The target is bacterial shikimate kinase: MVKSLILVGYMGCGKSTLGSLISEVNSLPYIDLDKYIELKENTSIVKMFDDNGELFFRKKERFYLEQIFMKPHPLIISLGGGTPCYFDNIDFLNLNDQVLTIFLKTSPKELAKRLYKKKDNRPMISHLKSEQELHDYIAKHLYERLPYYLKAKKTIITDKKTIKSLVDEINLLLT

The starting binder is a nanobody: QVQLQESGGGLVQPGGSLRLSCAASGTTVRGKYFGWYRQAPGKERELVASILPNDDTIYAESVEGRFTISRDNVKNTLYLQMNSLKPEDTAMYYCRDQKSGSWGQGTQVTVSS

Co-folded model of the target and the binder:
Amino acid sequence: MVKSLILVGYMGCGKSTLGSLISEVNSLPYIDLDKYIELKENTSIVKMFDDNGELFFRKKERFYLEQIFMKPHPLIISLGGGTPCYFDNIDFLNLNDQVLTIFLKTSPKELAKRLYKKKDNRPMISHLKSEQELHDYIAKHLYERLPYYLKAKKTIITDKKTIKSLVDEINLLLT
Amino acid sequence: QVQLQESGGGLVQPGGSLRLSCAASGTTVRGKYFGWYRQAPGKERELVASILPNDDTIYAESVEGRFTISRDNVKNTLYLQMNSLKPEDTAMYYCRDQKSGSWGQGTQVTVSS
């Protein structure tokens, strides 16, 4: 029996790419939580933070997370990088036996490499001027978030693995 | 086996108030996840309000400031106080135990002149 899949991890770890591919392979619906929120609110998350603050956004995020769980299962969801770290979101998700939460663990070095190439597209890091400065930011920020990510039911290390290998590894866990 | 029984729905004029109740058996309401949902004809069932184990509350934007979710641990009952009701609040209202996924049978709320 195929479980619903929830992908957890830092930005740049591959949640959206893997989520889309696993959705395609299994013919299951895919939801990117951040995009879902932006669609429903008809505005960007950056603007919600700027206009109303982080707590406002985190309450909206929790609301939509609960709403998505009403949709027909099984389905595949990628969370925002901060989603597991607020309220009891990860504990809430872990209570459901038909849900598999997976932390996609990518090293700060690999994250910095990936994100530096695309930093202009990510407002939270666009001001950082070197890959080393980005690495140091990521290492500190990830360290603060790691206790929440590690609450996921499974951890998969992504470093030095192909997307095909990761899809196969995740599919084996879904059965 | 979790069983949930909604009551308190009815017909009310715009601007009126109703209090919905959800009596629980087979579970306790104290310190657990519960939610109120609603479904209008031809629409998907949507979350209205949620109460978390620590009593934090989450509301749909459309009802924030007008609706209040609460619980009475002695009576083992979940409530939804609905004030300043609008025609768009017309729907079947359901309570849900978020852990088990159990639903009540629903109670109809109709807001009409």

The site centres on a target helix that mixes charged residues (K59, K60, R62, E66) with hydrophobic ones (F63, M70). Beside it lie loop residues F87 and D88 and helical F92 and L95. The nanobody meets this surface with both its CDR loops and its framework. Numbering runs sequentially along each chain, with no antibody scheme. All structures and binding outcomes here are computed from modelled interfaces, not measured.

## Round 1: Positions 33 and 52

Consider Y33->E in CDR1 and L52->F in CDR2. Predicted affinity falls far below that of the starting design, our first baseline. Y33 originally hydrogen-bonds to target D88 and rests against F92 and L95, while binder L52 leans on target R62. The variant cannot be placed reliably, so its contacts are unknown, but a glutamate near D88 may be repelled.

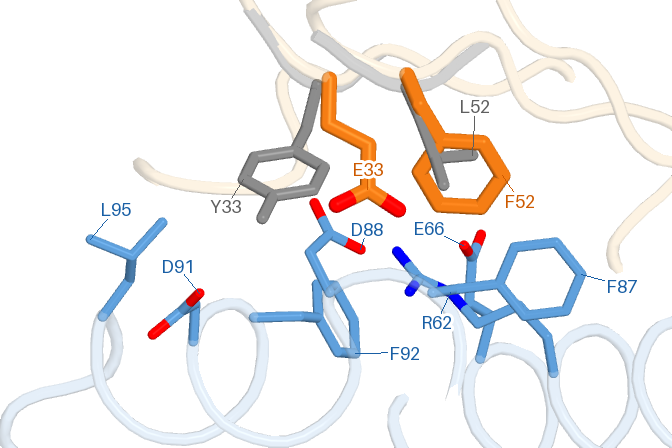
Y33->E and L52->F laid onto the baseline pose near target R62, D88 and F92, with old side chains gray, new ones orange and target residues blue. Only one of the repeated predictions is pictured each time, with dashes for its possible hydrogen bonds; some don't hold up in repeat predictions, and the text doesn't count them.

## Round 2: Positions 52 and 58

Following L52->W and I58->V in CDR2, the complex shows impaired predicted binding, and the baseline stays. Both original residues touch target R62, with I58 also covering target K59 and F63. No dependable pose emerges for the variant. Tryptophan may be too bulky beside R62, though the two edits cannot be separated.

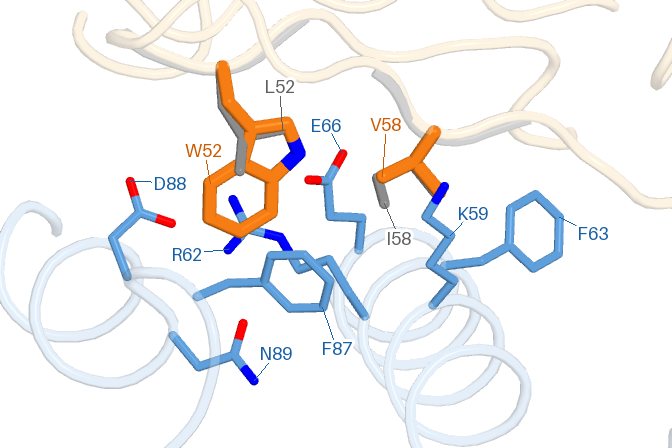
L52->W and I58->V laid onto the baseline pose near target K59, R62 and F63.

## Round 3: Positions 33 and 98

With Y33->K and, in CDR3, Q98->E, predicted binding weakens sharply, so neither is kept. In the baseline, binder Q98 hydrogen-bonds to target E66. The variant's placement is uncertain, but glutamate would swap that bond for two neighbouring negative charges, just as the aromatic packing of Y33 is removed.

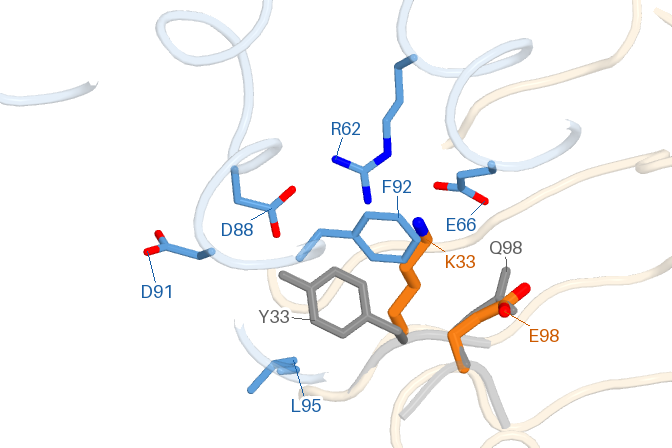
Y33->K and Q98->E laid onto the baseline pose near target E66, D88 and F92.

## Round 4: Positions 33, 50 and 56

Under Y33->K plus the CDR2 edits S50->F and D56->G, interaction is predicted to be strongly disfavoured, and the baseline holds. Binder S50 originally hydrogen-bonds to target E66, while D56 only grazes target F87. Phenylalanine cannot make that bond and may crowd the helix, but without a trustworthy pose this remains a guess.

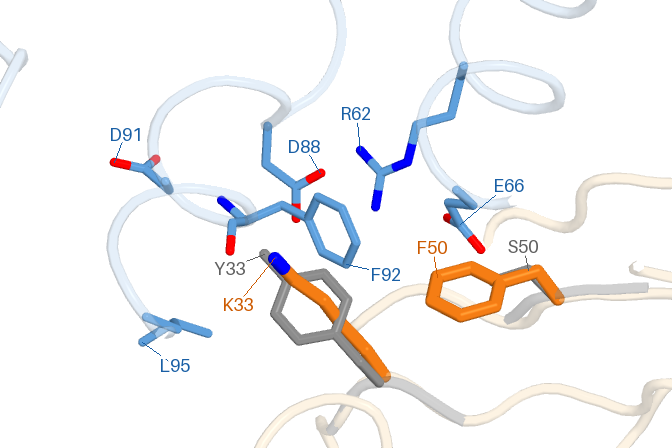
Y33->K and S50->F laid onto the baseline pose near target R62, E66 and D88.

## Round 5: Positions 50 and 98

The variant with S50->G and Q98->K is expected to bind far less avidly than the baseline, and is dropped. Both replaced residues hydrogen-bond to target E66. Lysine could in principle pair with that acid, so losing the serine hydroxyl is a plausible cause, though there is no reliable pose to check.

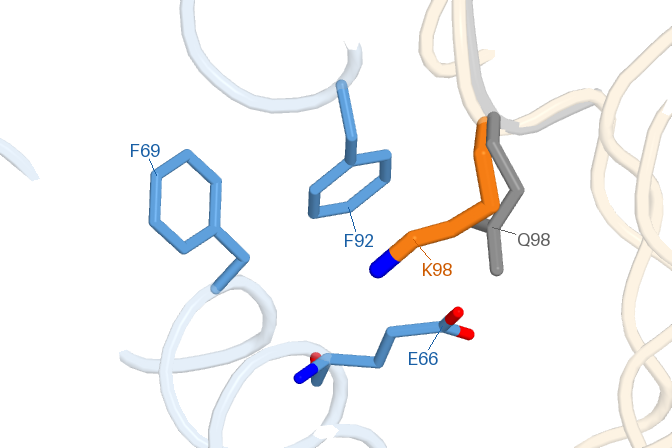
Q98->K laid onto the baseline pose near target E66, F69 and F92.

## Round 6: Positions 53, 98 and 101

Consider P53->A in CDR2 with Q98->L and G101->L in CDR3. Predicted affinity rises greatly, making this the new baseline.

L98 gives up glutamine's bond to target E66 and settles against target F92. L101 reaches target H73, where glycine had no steady contact, and the backbone of binder K99 gains a hydrogen bond to target N96. A53, like the proline, only brushes target D88. Added nonpolar contact from CDR3 may explain the gain, but no single edit can claim it.

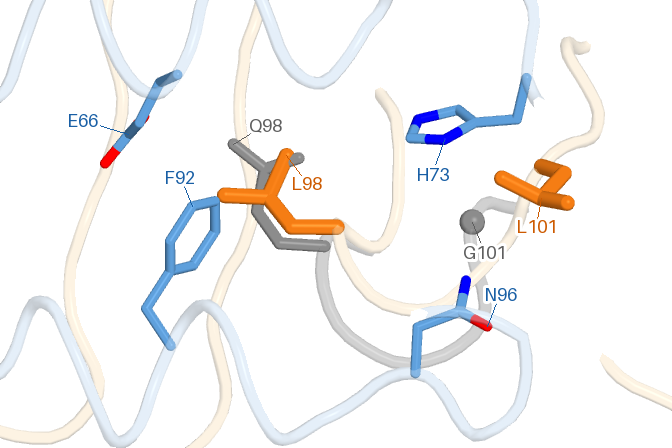
Q98->L and G101->L with target E66, H73, F92 and N96.

## Round 7: Positions 33 and 52

Following Y33->S and L52->I, the complex shows improved predicted binding, and both edits join the baseline. S33 loses tyrosine's packing but keeps a hydrogen bond to target D88 and adds one to R62. I52 holds on to target R62 and also reaches F87, while binder L98 now meets target E66. A small hydroxyl seems sufficient beside these charges, at least when paired with isoleucine at 52.

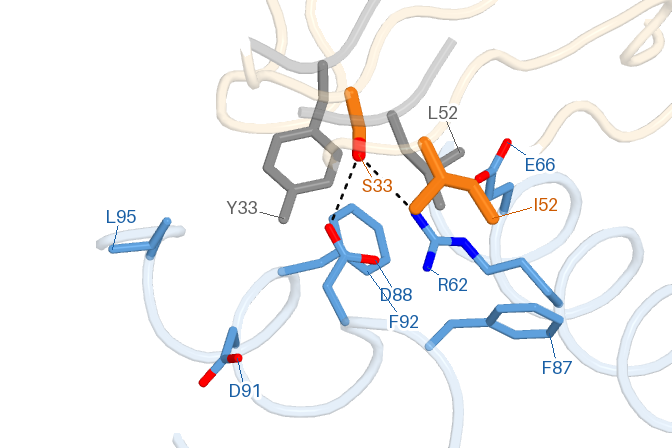
Y33->S and L52->I with target R62, F87, D88 and F92.

## Round 8: Positions 50 and 57

With S50->T and T57->G in CDR2, modelled binding weakens, so the baseline stands. T50 keeps the hydrogen bond to target E66 and presses against it, while position 57 skims target K59 either way. Elsewhere, binder I52 loses target R62 and binder L98 loses E66. The extra methyl group, or a looser backbone at glycine, may unsettle these neighbours.

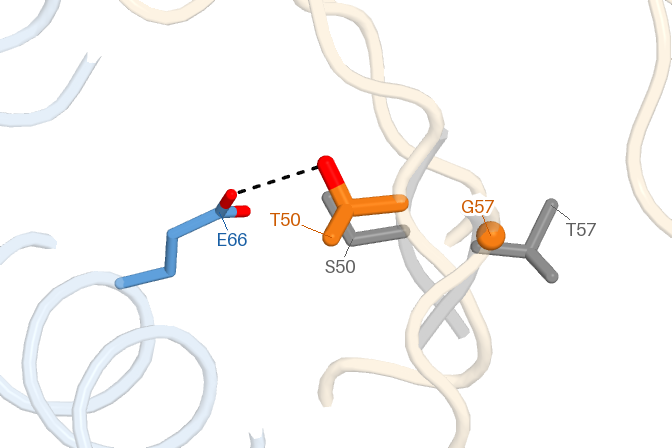
S50->T and T57->G with target E66.

## Round 9: Positions 33 and 99

Under S33->I and the CDR3 edit K99->V, interaction is predicted to be heavily disfavoured, and both are discarded. I33 touches target F92 but cannot make serine's hydrogen bonds to R62 and D88, and binder I52 shifts from R62 to D88. V99 contacts target L95 as lysine did. Leaving those target charges without a polar partner is the likelier cost.

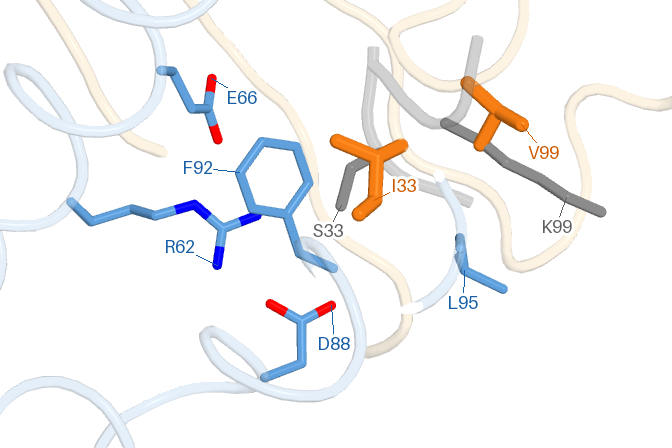
S33->I and K99->V with target R62, D88, F92 and L95.

## Round 10: Positions 50 and 98

The variant with S50->D and L98->I is expected to bind less avidly than the baseline, which remains in place. D50 replaces a hydrogen bond to target E66 with a negative charge close to it. I98 keeps leucine's contacts with target E66 and F92, so repulsion probably dominates, despite a new bond from the binder's T57 backbone to target K59.

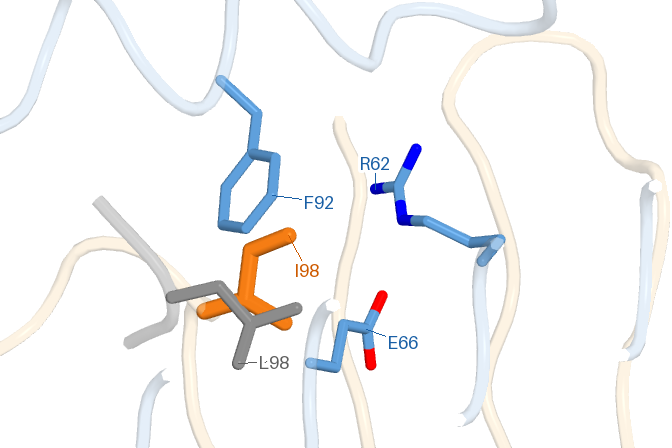
L98->I with target R62, E66 and F92.

## Round 11: Positions 57 and 98

Consider T57->W and L98->G. Predicted affinity is about the same, and the baseline is retained. G98 gives up packing against target E66 and F92, leaving only glancing contacts. W57 makes a backbone hydrogen bond to target K59, which threonine hardly reached. The changes may offset each other, or leucine may matter less than its contacts suggest.

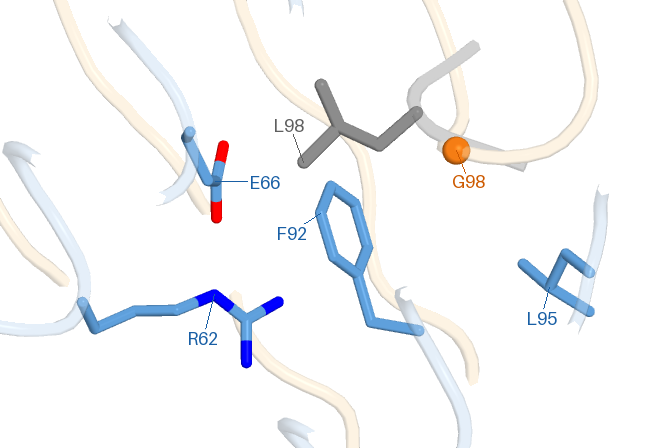
L98->G with target E66, F92 and L95.

## Round 12: Positions 52 and 58

Following I52->S and I58->N, the complex shows severely impaired predicted binding, and neither edit survives. In the baseline, both isoleucines lie against target R62, with I52 also on target F87 and I58 on F63. The variant finds no convincing pose. Small polar side chains are presumably poor cover for two aromatic rings and arginine's hydrocarbon stem.

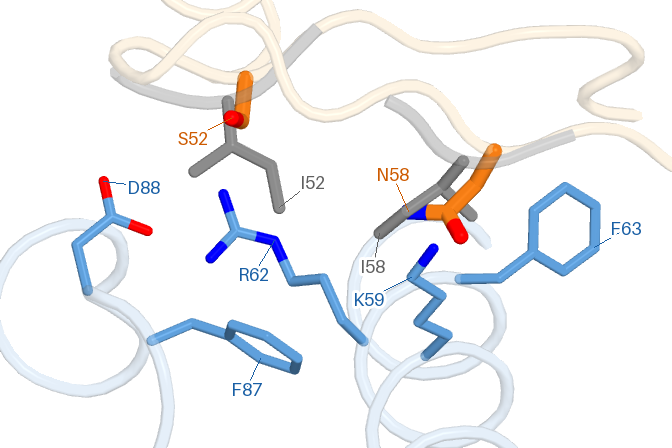
I52->S and I58->N with target R62, F63 and F87.

## Round 13: Positions 52 and 96

With I52->N and the CDR3 edit R96->I, modelled binding weakens greatly, leaving the baseline as it is. N52 lets go of target R62 and F87 and merely grazes D88. Binder S33 loses its bond to D88, and L98 leaves target E66.

Binder I96, L98 and L101 all gain packing against target M70, and K99 bonds to the backbone of target L95. These additions apparently cannot repay the losses around position 52.

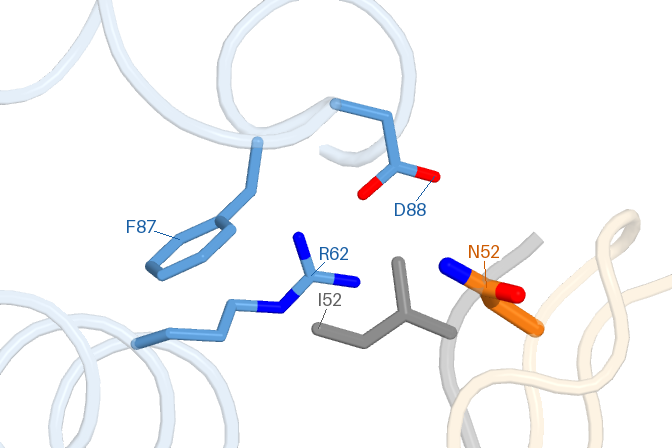
I52->N with target R62, F87 and D88.

## Round 14: Positions 58 and 98

Under I58->V and L98->K, interaction is predicted to be favoured, and this variant becomes the baseline. K98 preserves leucine's contacts with target E66 and F92 and adds a salt bridge to E66, a natural role for a long carbon chain with a charged tip. V58 keeps target R62 and F63 and picks up K59, while binder E64 gains a salt bridge to target K60.

Both residues appeared in losing variants, in rounds 2 and 5, which suggests that their companion edits or surroundings were responsible there.

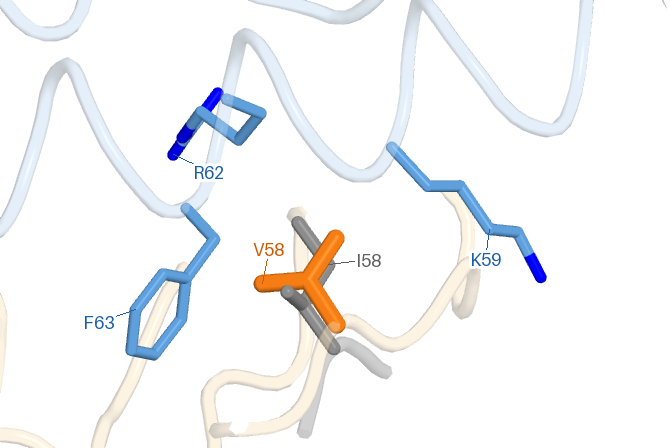
I58->V with target K59, R62 and F63.

## Round 15: Positions 59 and 101

The variant with Y59->M in CDR2 and L101->F is expected to bind much less avidly than the baseline, and is set aside. L101 has no steady contact by this stage, whereas F101 reaches target F69 and N96. Binder position 59 only skims target F63 in either form. The bridge from binder E64 to target K60 disappears, but the contacts do not clearly explain so large a drop.

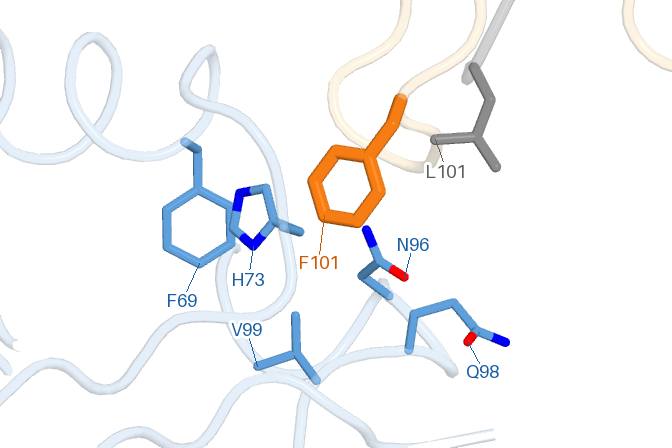
L101->F with target F69, H73 and N96.

## Round 16: Positions 30, 58 and 98

Consider R30->S in CDR1 with V58->I and K98->Y. Predicted affinity is roughly unchanged, so the baseline carries on. Y98 trades lysine's salt bridge for a hydrogen bond to target E66 and extends its packing to F69 and M70. Position 30 still lacks steady contact, and I58 touches the same residues as valine.

Elsewhere, binder S33 and Y37 gain hydrogen bonds, while D56 loses target F87 and E64 loses target K60. Gains and losses appear to cancel.

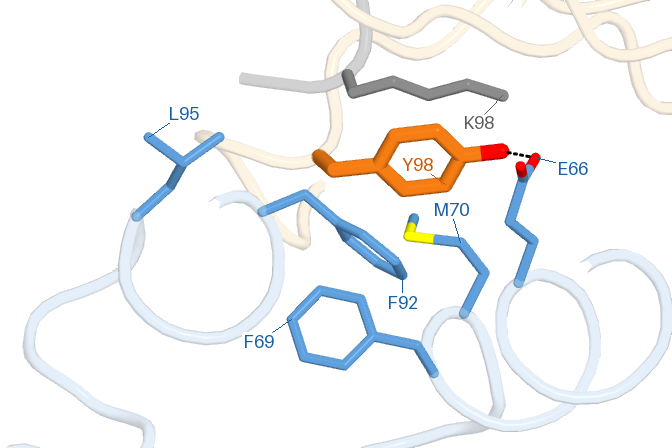
K98->Y with target E66, F69, M70 and F92.

## Round 17: Positions 53 and 54

Following A53->I and N54->D in CDR2, the complex shows essentially unchanged predicted binding, and neither is adopted. I53 rests against target D88, which alanine only brushed, while D54 loses asparagine's faint contact with target F87. This edge of the interface seems tolerant of change.

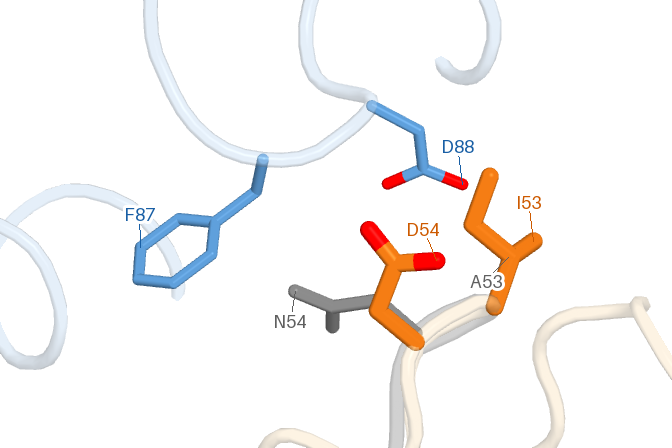
A53->I and N54->D with target F87 and D88.

## What this target wants

The best design comes from round 14 and is predicted to bind far better than the start, with a confidently modelled interface. Its net edits are Y33->S, L52->I, P53->A, I58->V, Q98->K and G101->L.

Its sequence is: QVQLQESGGGLVQPGGSLRLSCAASGTTVRGKSFGWYRQAPGKERELVASIIANDDTVYAESVEGRFTISRDNVKNTLYLQMNSLKPEDTAMYYCRDKKSLSWGQGTQVTVSS

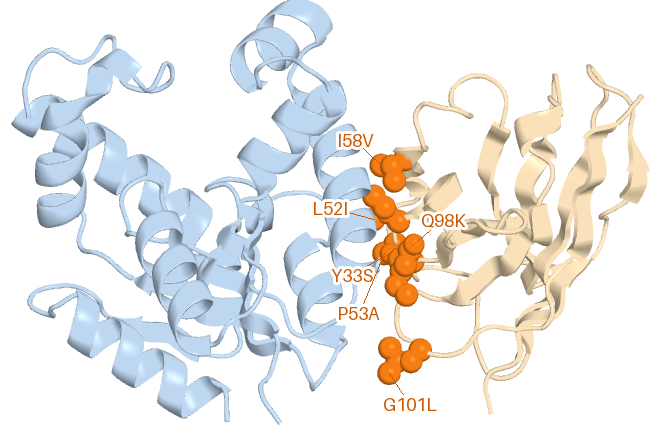
The final complex, with the target pale blue, the binder pale orange and side chains that differ from the start as orange spheres.

The predictions favour small hydrogen-bonding side chains facing the target's acids: serine at binder position 33 for D88, and serine at 50 for E66. At 52 and 58 they favour medium aliphatic residues, here isoleucine and valine, covering target K59, R62, F63 and F87. Position 98 is more permissive, with lysine suiting both target E66 and F92, and a tyrosine variant doing about as well. Leucine at 101 arrives with a large gain, though its own role is unclear.

The framework supplies further support, all unedited. Binder Y37 lies on target M70, L47 and A60 lie on target F63, and E64 pairs with target K60.

The predictions argue against acids at binder positions 33, 50 or 98, lysine or isoleucine at 33, replacing S50, polar residues at 52 or 58, and aromatic bulk at 52 or 101. Because every edit comes with others, these preferences are inferences from combinations.